The target is gamma-D-glutamyl-L-diamino acid endopeptidase 1 from Pelotomaculum, possibly represented here by a single domain. Its binding site spans helices, strands and loops, and is rich in aromatic side chains with polar and charged residues among them.

Target sequence: MLQTNPCPPGSSTYTVMAGDSLYLISEKLNVPFTLLYAANRGVDPSNLQIGQVLCIPPNPCTGNTYPLVIEEGFTLSQIGIWYGLTVEEIIAANPGVDPDNLQVGQILCLPVKKR

Starting 68-residue minibinder: DFILYLILVTKIEMAKMVKDIETIEEIKEALEKFLKEVKNDKSLYNLVKEKIRVVEEELEKLKEEANQ

Here is the predicted structure of the unmutated complex.
Amino acid sequence: MLQTNPCPPGSSTYTVMAGDSLYLISEKLNVPFTLLYAANRGVDPSNLQIGQVLCIPPNPCTGNTYPLVIEEGFTLSQIGIWYGLTVEEIIAANPGVDPDNLQVGQILCLPVKKR
Amino acid sequence: DFILYLILVTKIEMAKMVKDIETIEEIKEALEKFLKEVKNDKSLYNLVKEKIRVVEEELEKLKEEANQ
């Protein structure tokens, strides 16, 4: 059994069992799917192997926020449109973010609106 | 494509945090349409199908809670 990638700092590990999928593992371990997928990018989410070792990353987002991992081509404006947030709301929830220099793999904490 | 899957999953998870049953139902309908569009991509088809099944279970639980 071979571990083939560096895990994010603070990660634990999980060994794939019969009947697992990446989505079901995210639900079982209560880890946001987007974080789990990003920590294990070489993995086919629909075709896991029994005994395969996955990185289980920590969730840096707290309170009423949900993590989004930046992918190629994402902008704060597009993210705002997708999730019903203004760019200003996203910046306020992510102190220090540079709106003009988002990096692939960067984690944003999206505010979840109560109502 | 896989990016759309990620967007819809994120929308559902955020709606679950505030128990917004109506939004979850709307996103499930979007997943059902997406399932038809990706039937030639076996990997993605299975992911979407699995998500729909789990969302149906989650909706059932949320609707039971709302009736209390």

The binder's first helix lies along target residues Phe33, Tyr37, Tyr66, Trp82, Tyr83 and Val112, while its third helix meets Tyr23, Leu24, Pro45 and Ser46. All structures are models, and every binding outcome is a prediction computed from the modeled interface. Each candidate is made from, and compared with, the best design so far, called the parent. Edited residues belong to the binder, and the residues they contact belong to the target.

The first candidate changes serine 43 to valine, at a third-helix position that hydrogen bonds to Ser46. Predicted binding is about the same, and the parent stays. Valine rests against Asp44 instead, so the serine's bond to this loop appears dispensable.

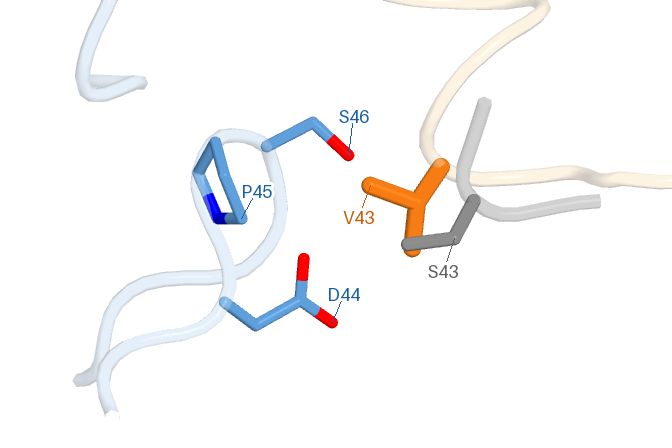
Serine 43 to valine beside target Asp44, Pro45 and Ser46, with the old side chain gray, the new one orange and target residues blue. These views use one predicted model apiece and draw its polar contacts as dashes; the discussion ignores those that don't recur across predictions.

The second candidate pairs isoleucine 7 to phenylalanine with glutamate 50 to tryptophan. Ile7 lies against Trp82 and Tyr83, while Glu50, in the third helix, hydrogen bonds to Ser21 and touches Leu24. Predicted binding is weaker, and both edits are dropped. Phe7 keeps the same partners, whereas Trp50 meets Tyr23 and Leu24 without the Ser21 bond. Binder Ile3 also loses Glu71 and Phe74, suggesting that the added bulk shifts the fit.

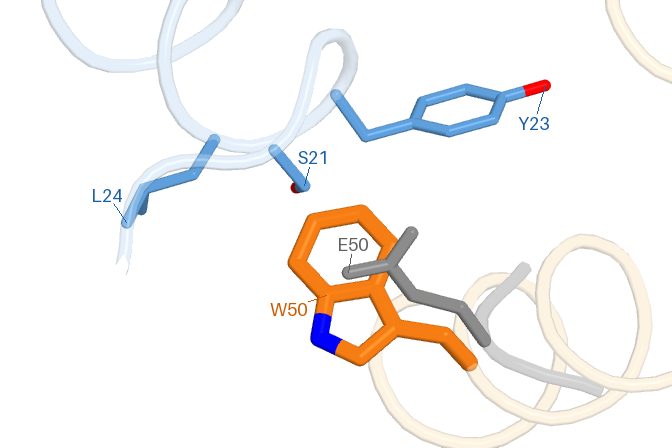
Glutamate 50 to tryptophan near target Ser21, Tyr23 and Leu24.

Next come isoleucine 7 to valine and valine 54 to alanine. The original side chains touch Trp82 and Tyr83, and Tyr23, respectively. Predicted binding hardly moves, leaving the parent in place. Both smaller residues still reach those rings, which probably explains the tolerance.

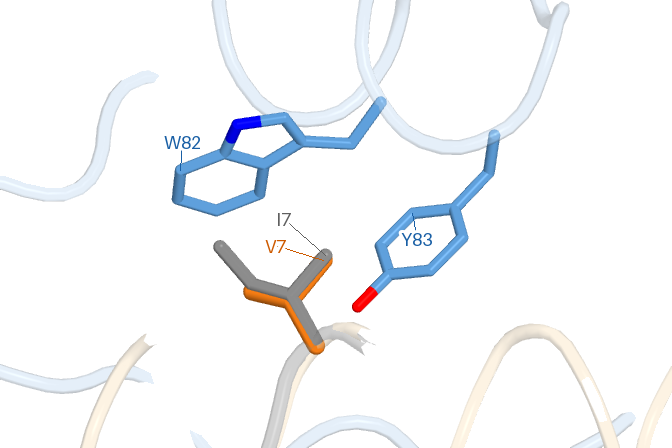
Isoleucine 7 to valine beside target Trp82 and Tyr83.

The fourth candidate changes tyrosine 5 to phenylalanine and leucine 6 to isoleucine, first-helix neighbors that both lean on Phe33. Predicted binding is stronger, and this becomes the parent. Both keep Phe33, with Phe5 adding Tyr23 and Ile6 adding Ty­r37. Elsewhere, the backbone of binder Ile7 hydrogen bonds to Tyr83 in place of a packing contact, and binder Lys51 forms a salt bridge with Glu27. A closer nonpolar fit among the aromatic rings is plausible, though neither edit can be credited alone.

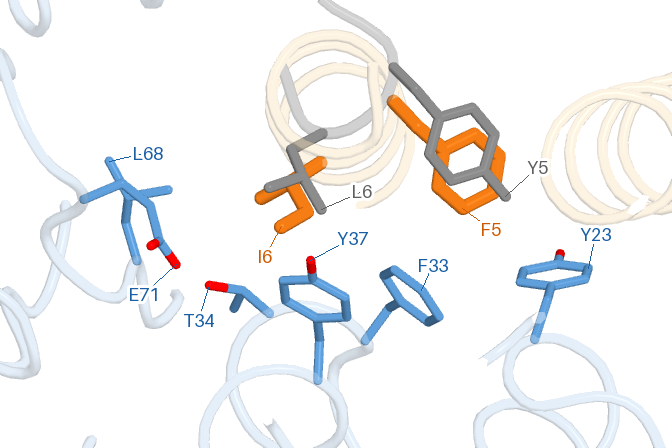
Tyrosine 5 to phenylalanine and leucine 6 to isoleucine near target Tyr23, Phe33 and Tyr37.

The next edit is lysine 51 to isoleucine. This third-helix lysine lies against Tyr23, hydrogen bonds to it and pairs with Glu27. The result is stronger predicted binding, so the edit is carried forward. Ile51 keeps only the nonpolar contact with Tyr23, while binder Glu13 now hydrogen bonds to that tyrosine and binder Val9 reaches Phe33. Partly burying a lysine means stripping water from its charge, a cost that its polar bonds may not have repaid.

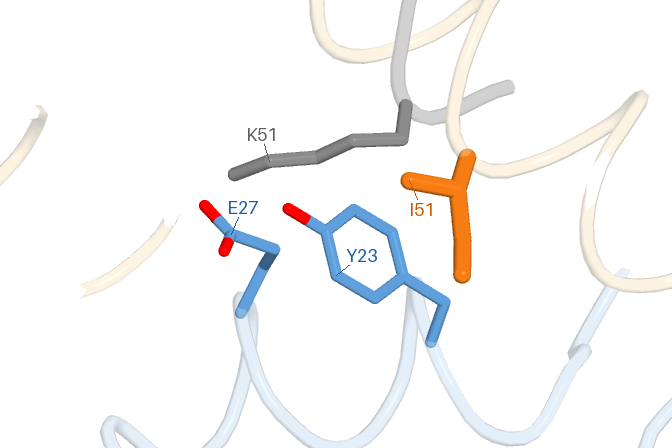
Lysine 51 to isoleucine beside target Tyr23 and Glu27.

The sixth candidate combines glutamate 13 to alanine with serine 43 to histidine. Glu13, midway along the first helix, touches Tyr23 and Tyr66 and hydrogen bonds to the former, but sits near the like charge of Glu27. Ser43 now hydrogen bonds to Asp44. Predicted binding comes out weaker, and the parent is retained. Ala13 touches only Tyr66, while His43 keeps the Asp44 bond and adds a backbone bond to Ser46. The contacts make position 13 the likelier source of the loss.

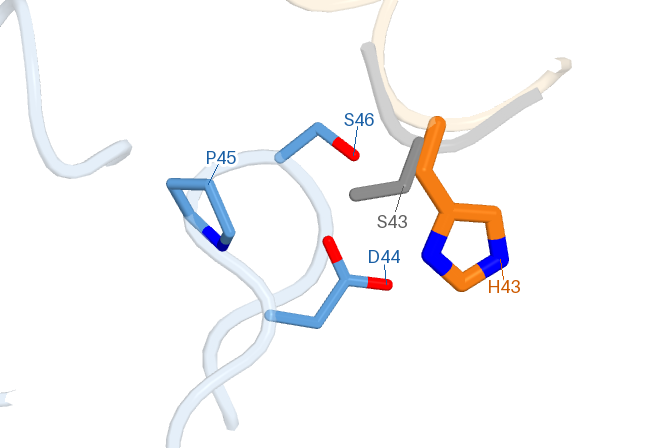
Serine 43 to histidine beside target Asp44, Pro45 and Ser46.

Phenylalanine 2 to tyrosine and phenylalanine 5 to tryptophan are tried together. In this parent, Phe2 contacts Tyr37 and Glu71, and Phe5 contacts Phe33 and Tyr37. Predicted binding is essentially unchanged, and neither edit is kept. Trp5 holds both partners, but Tyr2 makes no consistent contact. Position 5 seems to have room for a larger ring, and the ring at position 2 may contribute little.

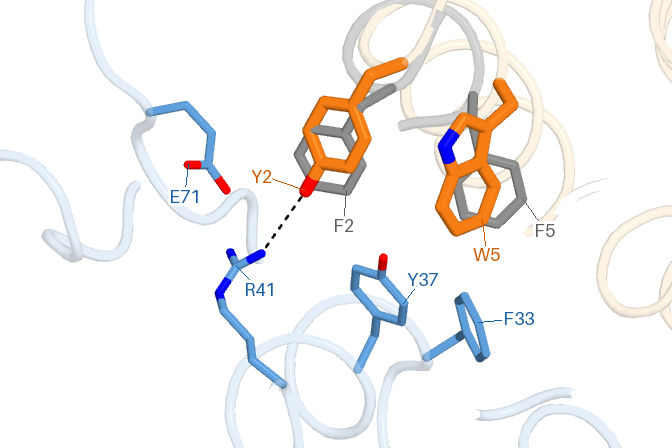
Phenylalanine 2 to tyrosine and phenylalanine 5 to tryptophan near target Phe33, Tyr37 and Glu71.

The eighth candidate changes glutamate 13 to isoleucine, replacing the side chain that bonds to Tyr23, touches Tyr66 and lies near Glu27. Predicted binding is weaker, so the glutamate stays. Ile13 touches both tyrosines but cannot hydrogen bond through its side chain, and binder Met17 loses Asn64. A polar group apparently suits this spot well enough to outweigh any repulsion from Glu27.

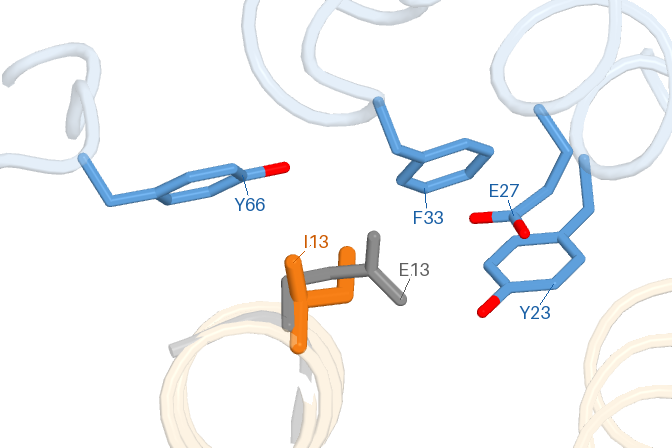
Glutamate 13 to isoleucine among target Tyr23, Glu27, Phe33 and Tyr66.

The following candidate carries lysine 16 to proline and leucine 47 to phenylalanine. Lys16, in the first helix, bonds to Tyr23 and forms a salt bridge with Glu27; Leu47, in the third, sits against Phe33, Tyr37 and Pro45. Predicted binding is far weaker, and the pair is discarded. The binder has no reliable modeled placement, so new contacts cannot be assigned. Proline may disrupt the helix as well as removing the charge pair, and phenylalanine may crowd its neighbors.

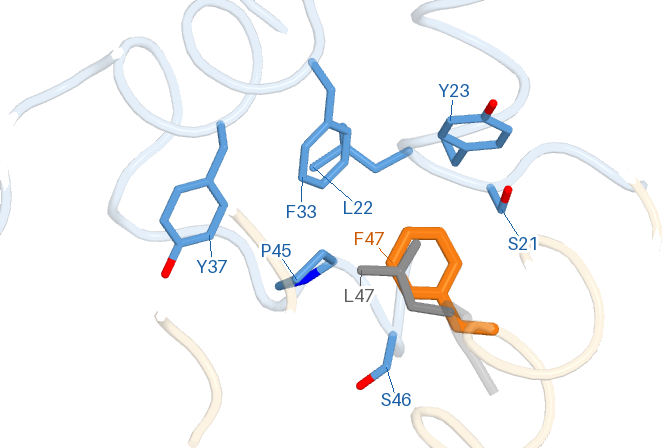
Leucine 47 to phenylalanine near target Tyr23, Phe33, Tyr37 and Pro45.

The tenth candidate changes isoleucine 7 to tyrosine and serine 43 to alanine, residues that respectively touch Trp82 and hydrogen bond to Asp44. Predicted binding stays about level, and the parent stands. Tyr7 contacts Trp82 and Tyr83, Ala43 only grazes Asp44 and Ser46, and binder Lys11 loses its bond to the Trp82 backbone. Both positions seem permissive, although gains and losses could be canceling.

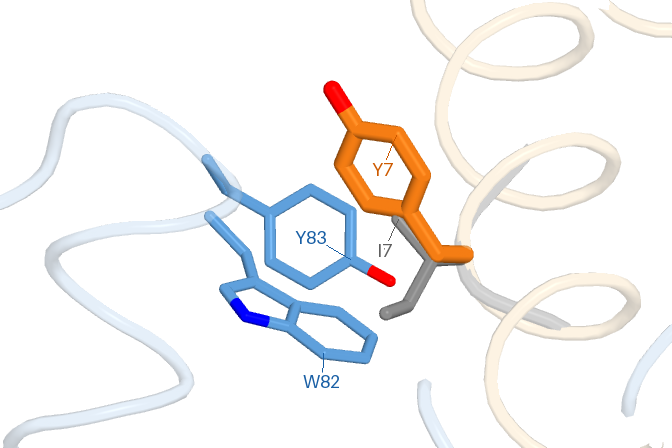
Isoleucine 7 to tyrosine beside target Trp82 and Tyr83.

Glutamate 13 to methionine is then paired with lysine 16 to alanine. Both original residues hydrogen bond to Tyr23; Glu13 also touches Tyr66, and Lys16 pairs with Glu27. This candidate has far weaker predicted binding and is set aside. Met13 lies against both tyrosines, while Ala16 has no stable partner. Removing both charged side chains probably leaves the polar groups of Tyr23 and Glu27 poorly matched.

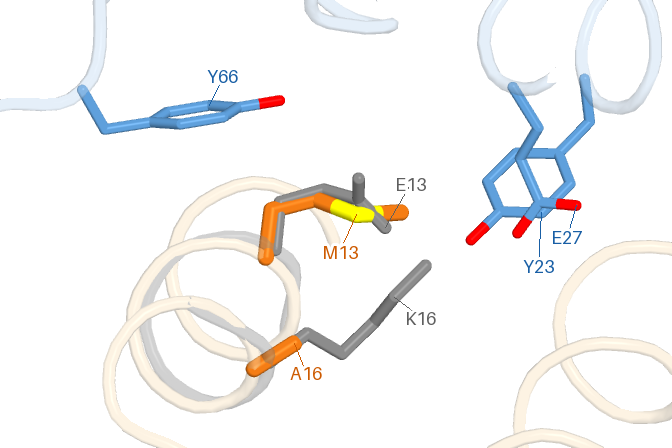
Glutamate 13 to methionine and lysine 16 to alanine near target Tyr23, Glu27 and Tyr66.

The twelfth candidate makes the edits phenylalanine 5 to isoleucine and threonine 10 to phenylalanine. Phe5 rests on Phe33 and Tyr37, and Thr10 sits against Tyr66 and Tyr83. Predicted binding is much weaker, and the parent is kept. Ile5 loses steady contact. Phe10 adds Pro67, Leu68 and Leu110 to the two tyrosines, but binder Met14 loses Leu110. The large ring may wedge the helix out of position despite its extra contacts, though the loss at position 5 could matter as much.

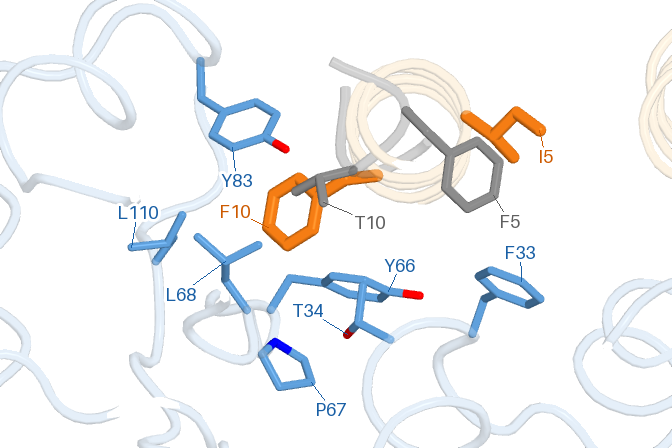
Phenylalanine 5 to isoleucine and threonine 10 to phenylalanine near target Phe33, Tyr66, Leu68, Tyr83 and Leu110.

Isoleucine 7 to leucine comes next, with methionine 17 to proline. Ile7 touches Trp82, and Met17, late in the first helix, spans Asn64, Tyr66 and Val112. Predicted binding is far weaker, so neither is adopted. Leu7 reaches Trp82 and Tyr83, whereas Pro17 holds no lasting contact. Proline is the likelier cause, since it removes a long nonpolar side chain and lacks the backbone amide hydrogen that a helix uses.

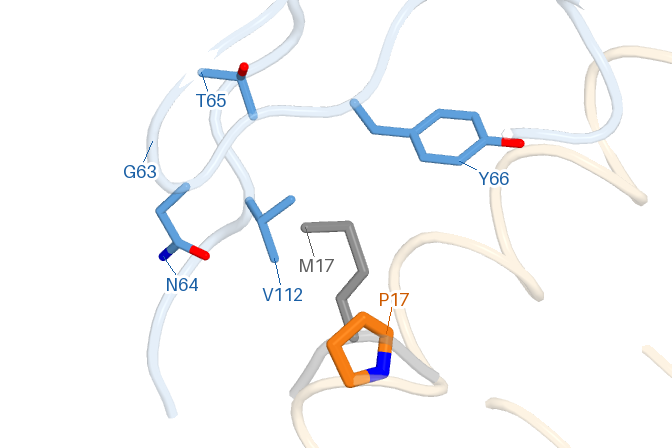
Methionine 17 to proline near target Asn64, Tyr66 and Val112.

The fourteenth candidate changes phenylalanine 2 to methionine and isoleucine 51 to alanine. Phe2 contacts Tyr37 and Glu71, and Ile51 contacts Tyr23. With stronger predicted binding, this becomes the new parent. Met2 settles against Phe33, Tyr37 and Pro45, and Ala51 still touches Tyr23. Binder Phe5 regains Tyr23 and binder Ile6 regains Phe33, while binder Glu13 and Lys16 lose their hydrogen bonds to Tyr23. A flexible chain and a smaller one may together let the helices seat better, making those bonds unnecessary.

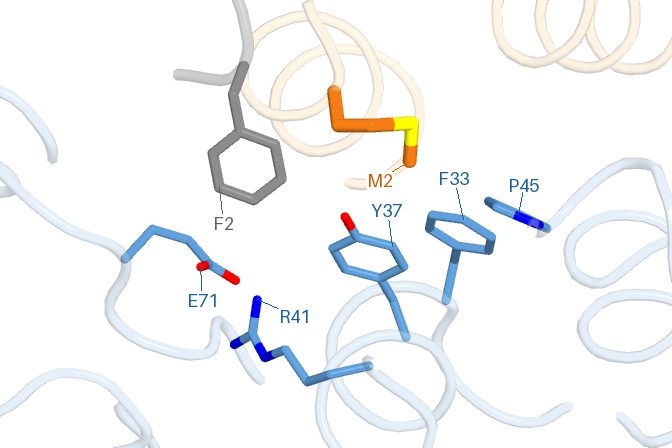
Phenylalanine 2 to methionine near target Phe33, Tyr37, Pro45 and Glu71.

The next pair is isoleucine 7 to valine and glutamate 13 to phenylalanine. Ile7 touches Trp82 and bonds to Tyr83 through its backbone; Glu13 lies against Tyr66, near Glu27. Predicted binding is far weaker, and the parent remains. Val7 preserves its contacts and Phe13 still meets Tyr66, so the contacts do not explain the drop. Since Val7 was tolerated in an earlier pair, suspicion falls on placing a nonpolar ring at position 13.

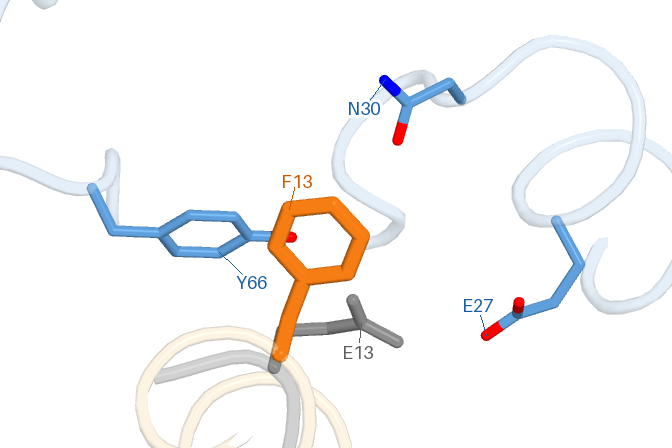
Glutamate 13 to phenylalanine near target Glu27, Asn30 and Tyr66.

The sixteenth candidate changes methionine 2 to phenylalanine and isoleucine 6 to leucine, restoring two starting residues. Met2 and Ile6 both contact Phe33 and Tyr37, and Met2 also reaches Pro45. Weaker predicted binding keeps the parent in place. Phe2 retains all those partners, but Leu6 merely brushes Thr34, Tyr37, Glu71 and Tyr83, and binder Ser43 loses bonds to Asp44 and Ser46. Isoleucine's branch close to the backbone may fit this surface better, although the edits are not separated.

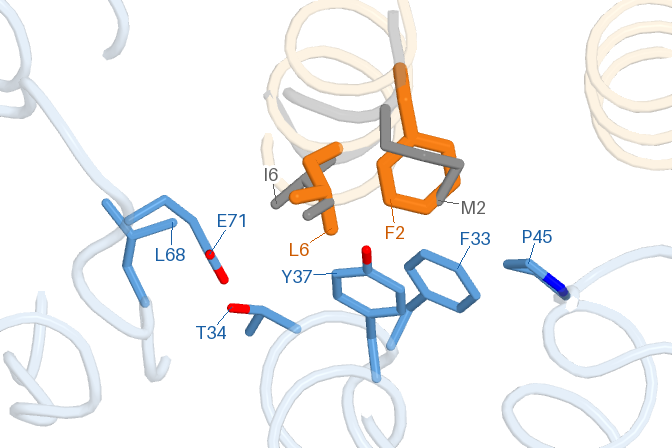
Methionine 2 to phenylalanine and isoleucine 6 to leucine near target Phe33, Thr34, Tyr37 and Pro45.

The seventeenth candidate combines lysine 11 to arginine with methionine 14 to isoleucine, both in the first helix. Lys11 touches Trp82 and Tyr83 and hydrogen bonds to the Trp82 backbone, while Met14 contacts Tyr66, Tyr83, Leu110 and Val112. Predicted binding is comparable, and the edits are not kept. Arg11 preserves the bond and the Tyr83 contact, and Ile14 loses only Leu110. These conservative replacements seem to retain the chemistry that matters.

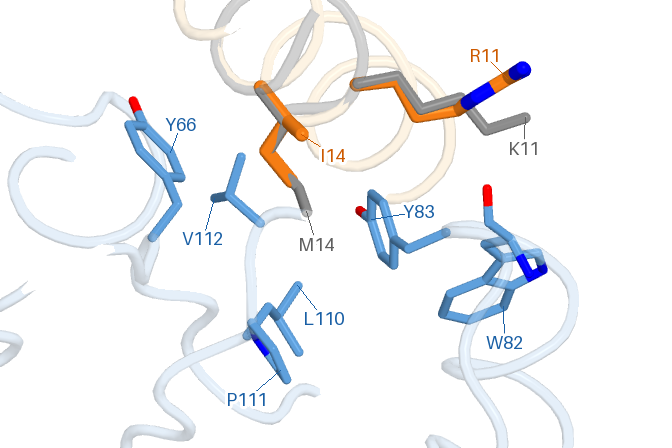
Lysine 11 to arginine and methionine 14 to isoleucine near target Tyr66, Trp82, Tyr83, Leu110 and Val112.

The best design overall is the fourteenth candidate, which differs from the start at binder Met2, Phe5, Ile6 and Ala51. Its modeled interface is confident, and its predicted binding is far stronger than that of the starting design.

Final sequence: DMILFIILVTKIEMAKMVKDIETIEEIKEALEKFLKEVKNDKSLYNLVKEAIRVVEEELEKLKEEANQ

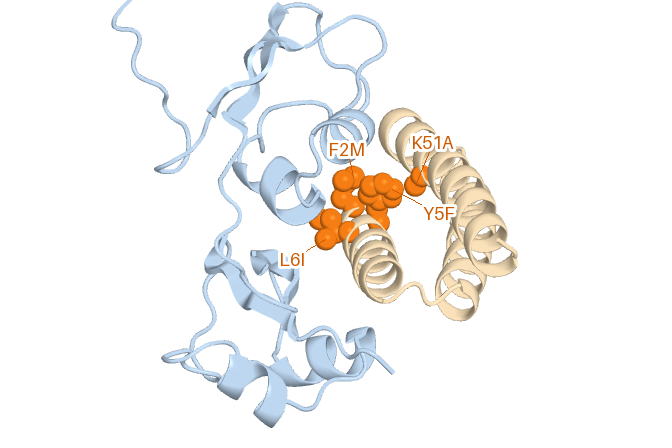
The final complex, with the target pale blue, the binder pale orange and side chains that differ from the start shown as orange spheres.

For this target, the predictions favor a continuous, largely nonpolar face on the binder's first helix. Methionine at position 2, an aromatic ring at 5 and isoleucine at 6 cover target Phe33 and Tyr37. Further along, a small threonine at 10, methionine or isoleucine at 14 and methionine at 17 cover the patch formed by target Tyr66, Tyr83 and Val112. Lysine or arginine at 11 bonds to the target's Trp82 backbone. On the third helix, the favored designs keep Leu47 against target Pro45 and Glu50 bonded to target Ser21, with alanine or isoleucine rather than lysine at 51, facing target Tyr23. Binder positions 7, 43 and 54 appear more forgiving.

The predictions also favor keeping binder Glu13 and Lys16 near target Glu27: every nonpolar replacement at 13 comes with weaker predicted binding, despite removing a like charge. They argue against proline within the first helix and, less certainly, against large rings at positions 10, 47 and 50. Because most edits are paired, the most direct evidence is for removing the lysine at 51 and keeping the glutamate at 13.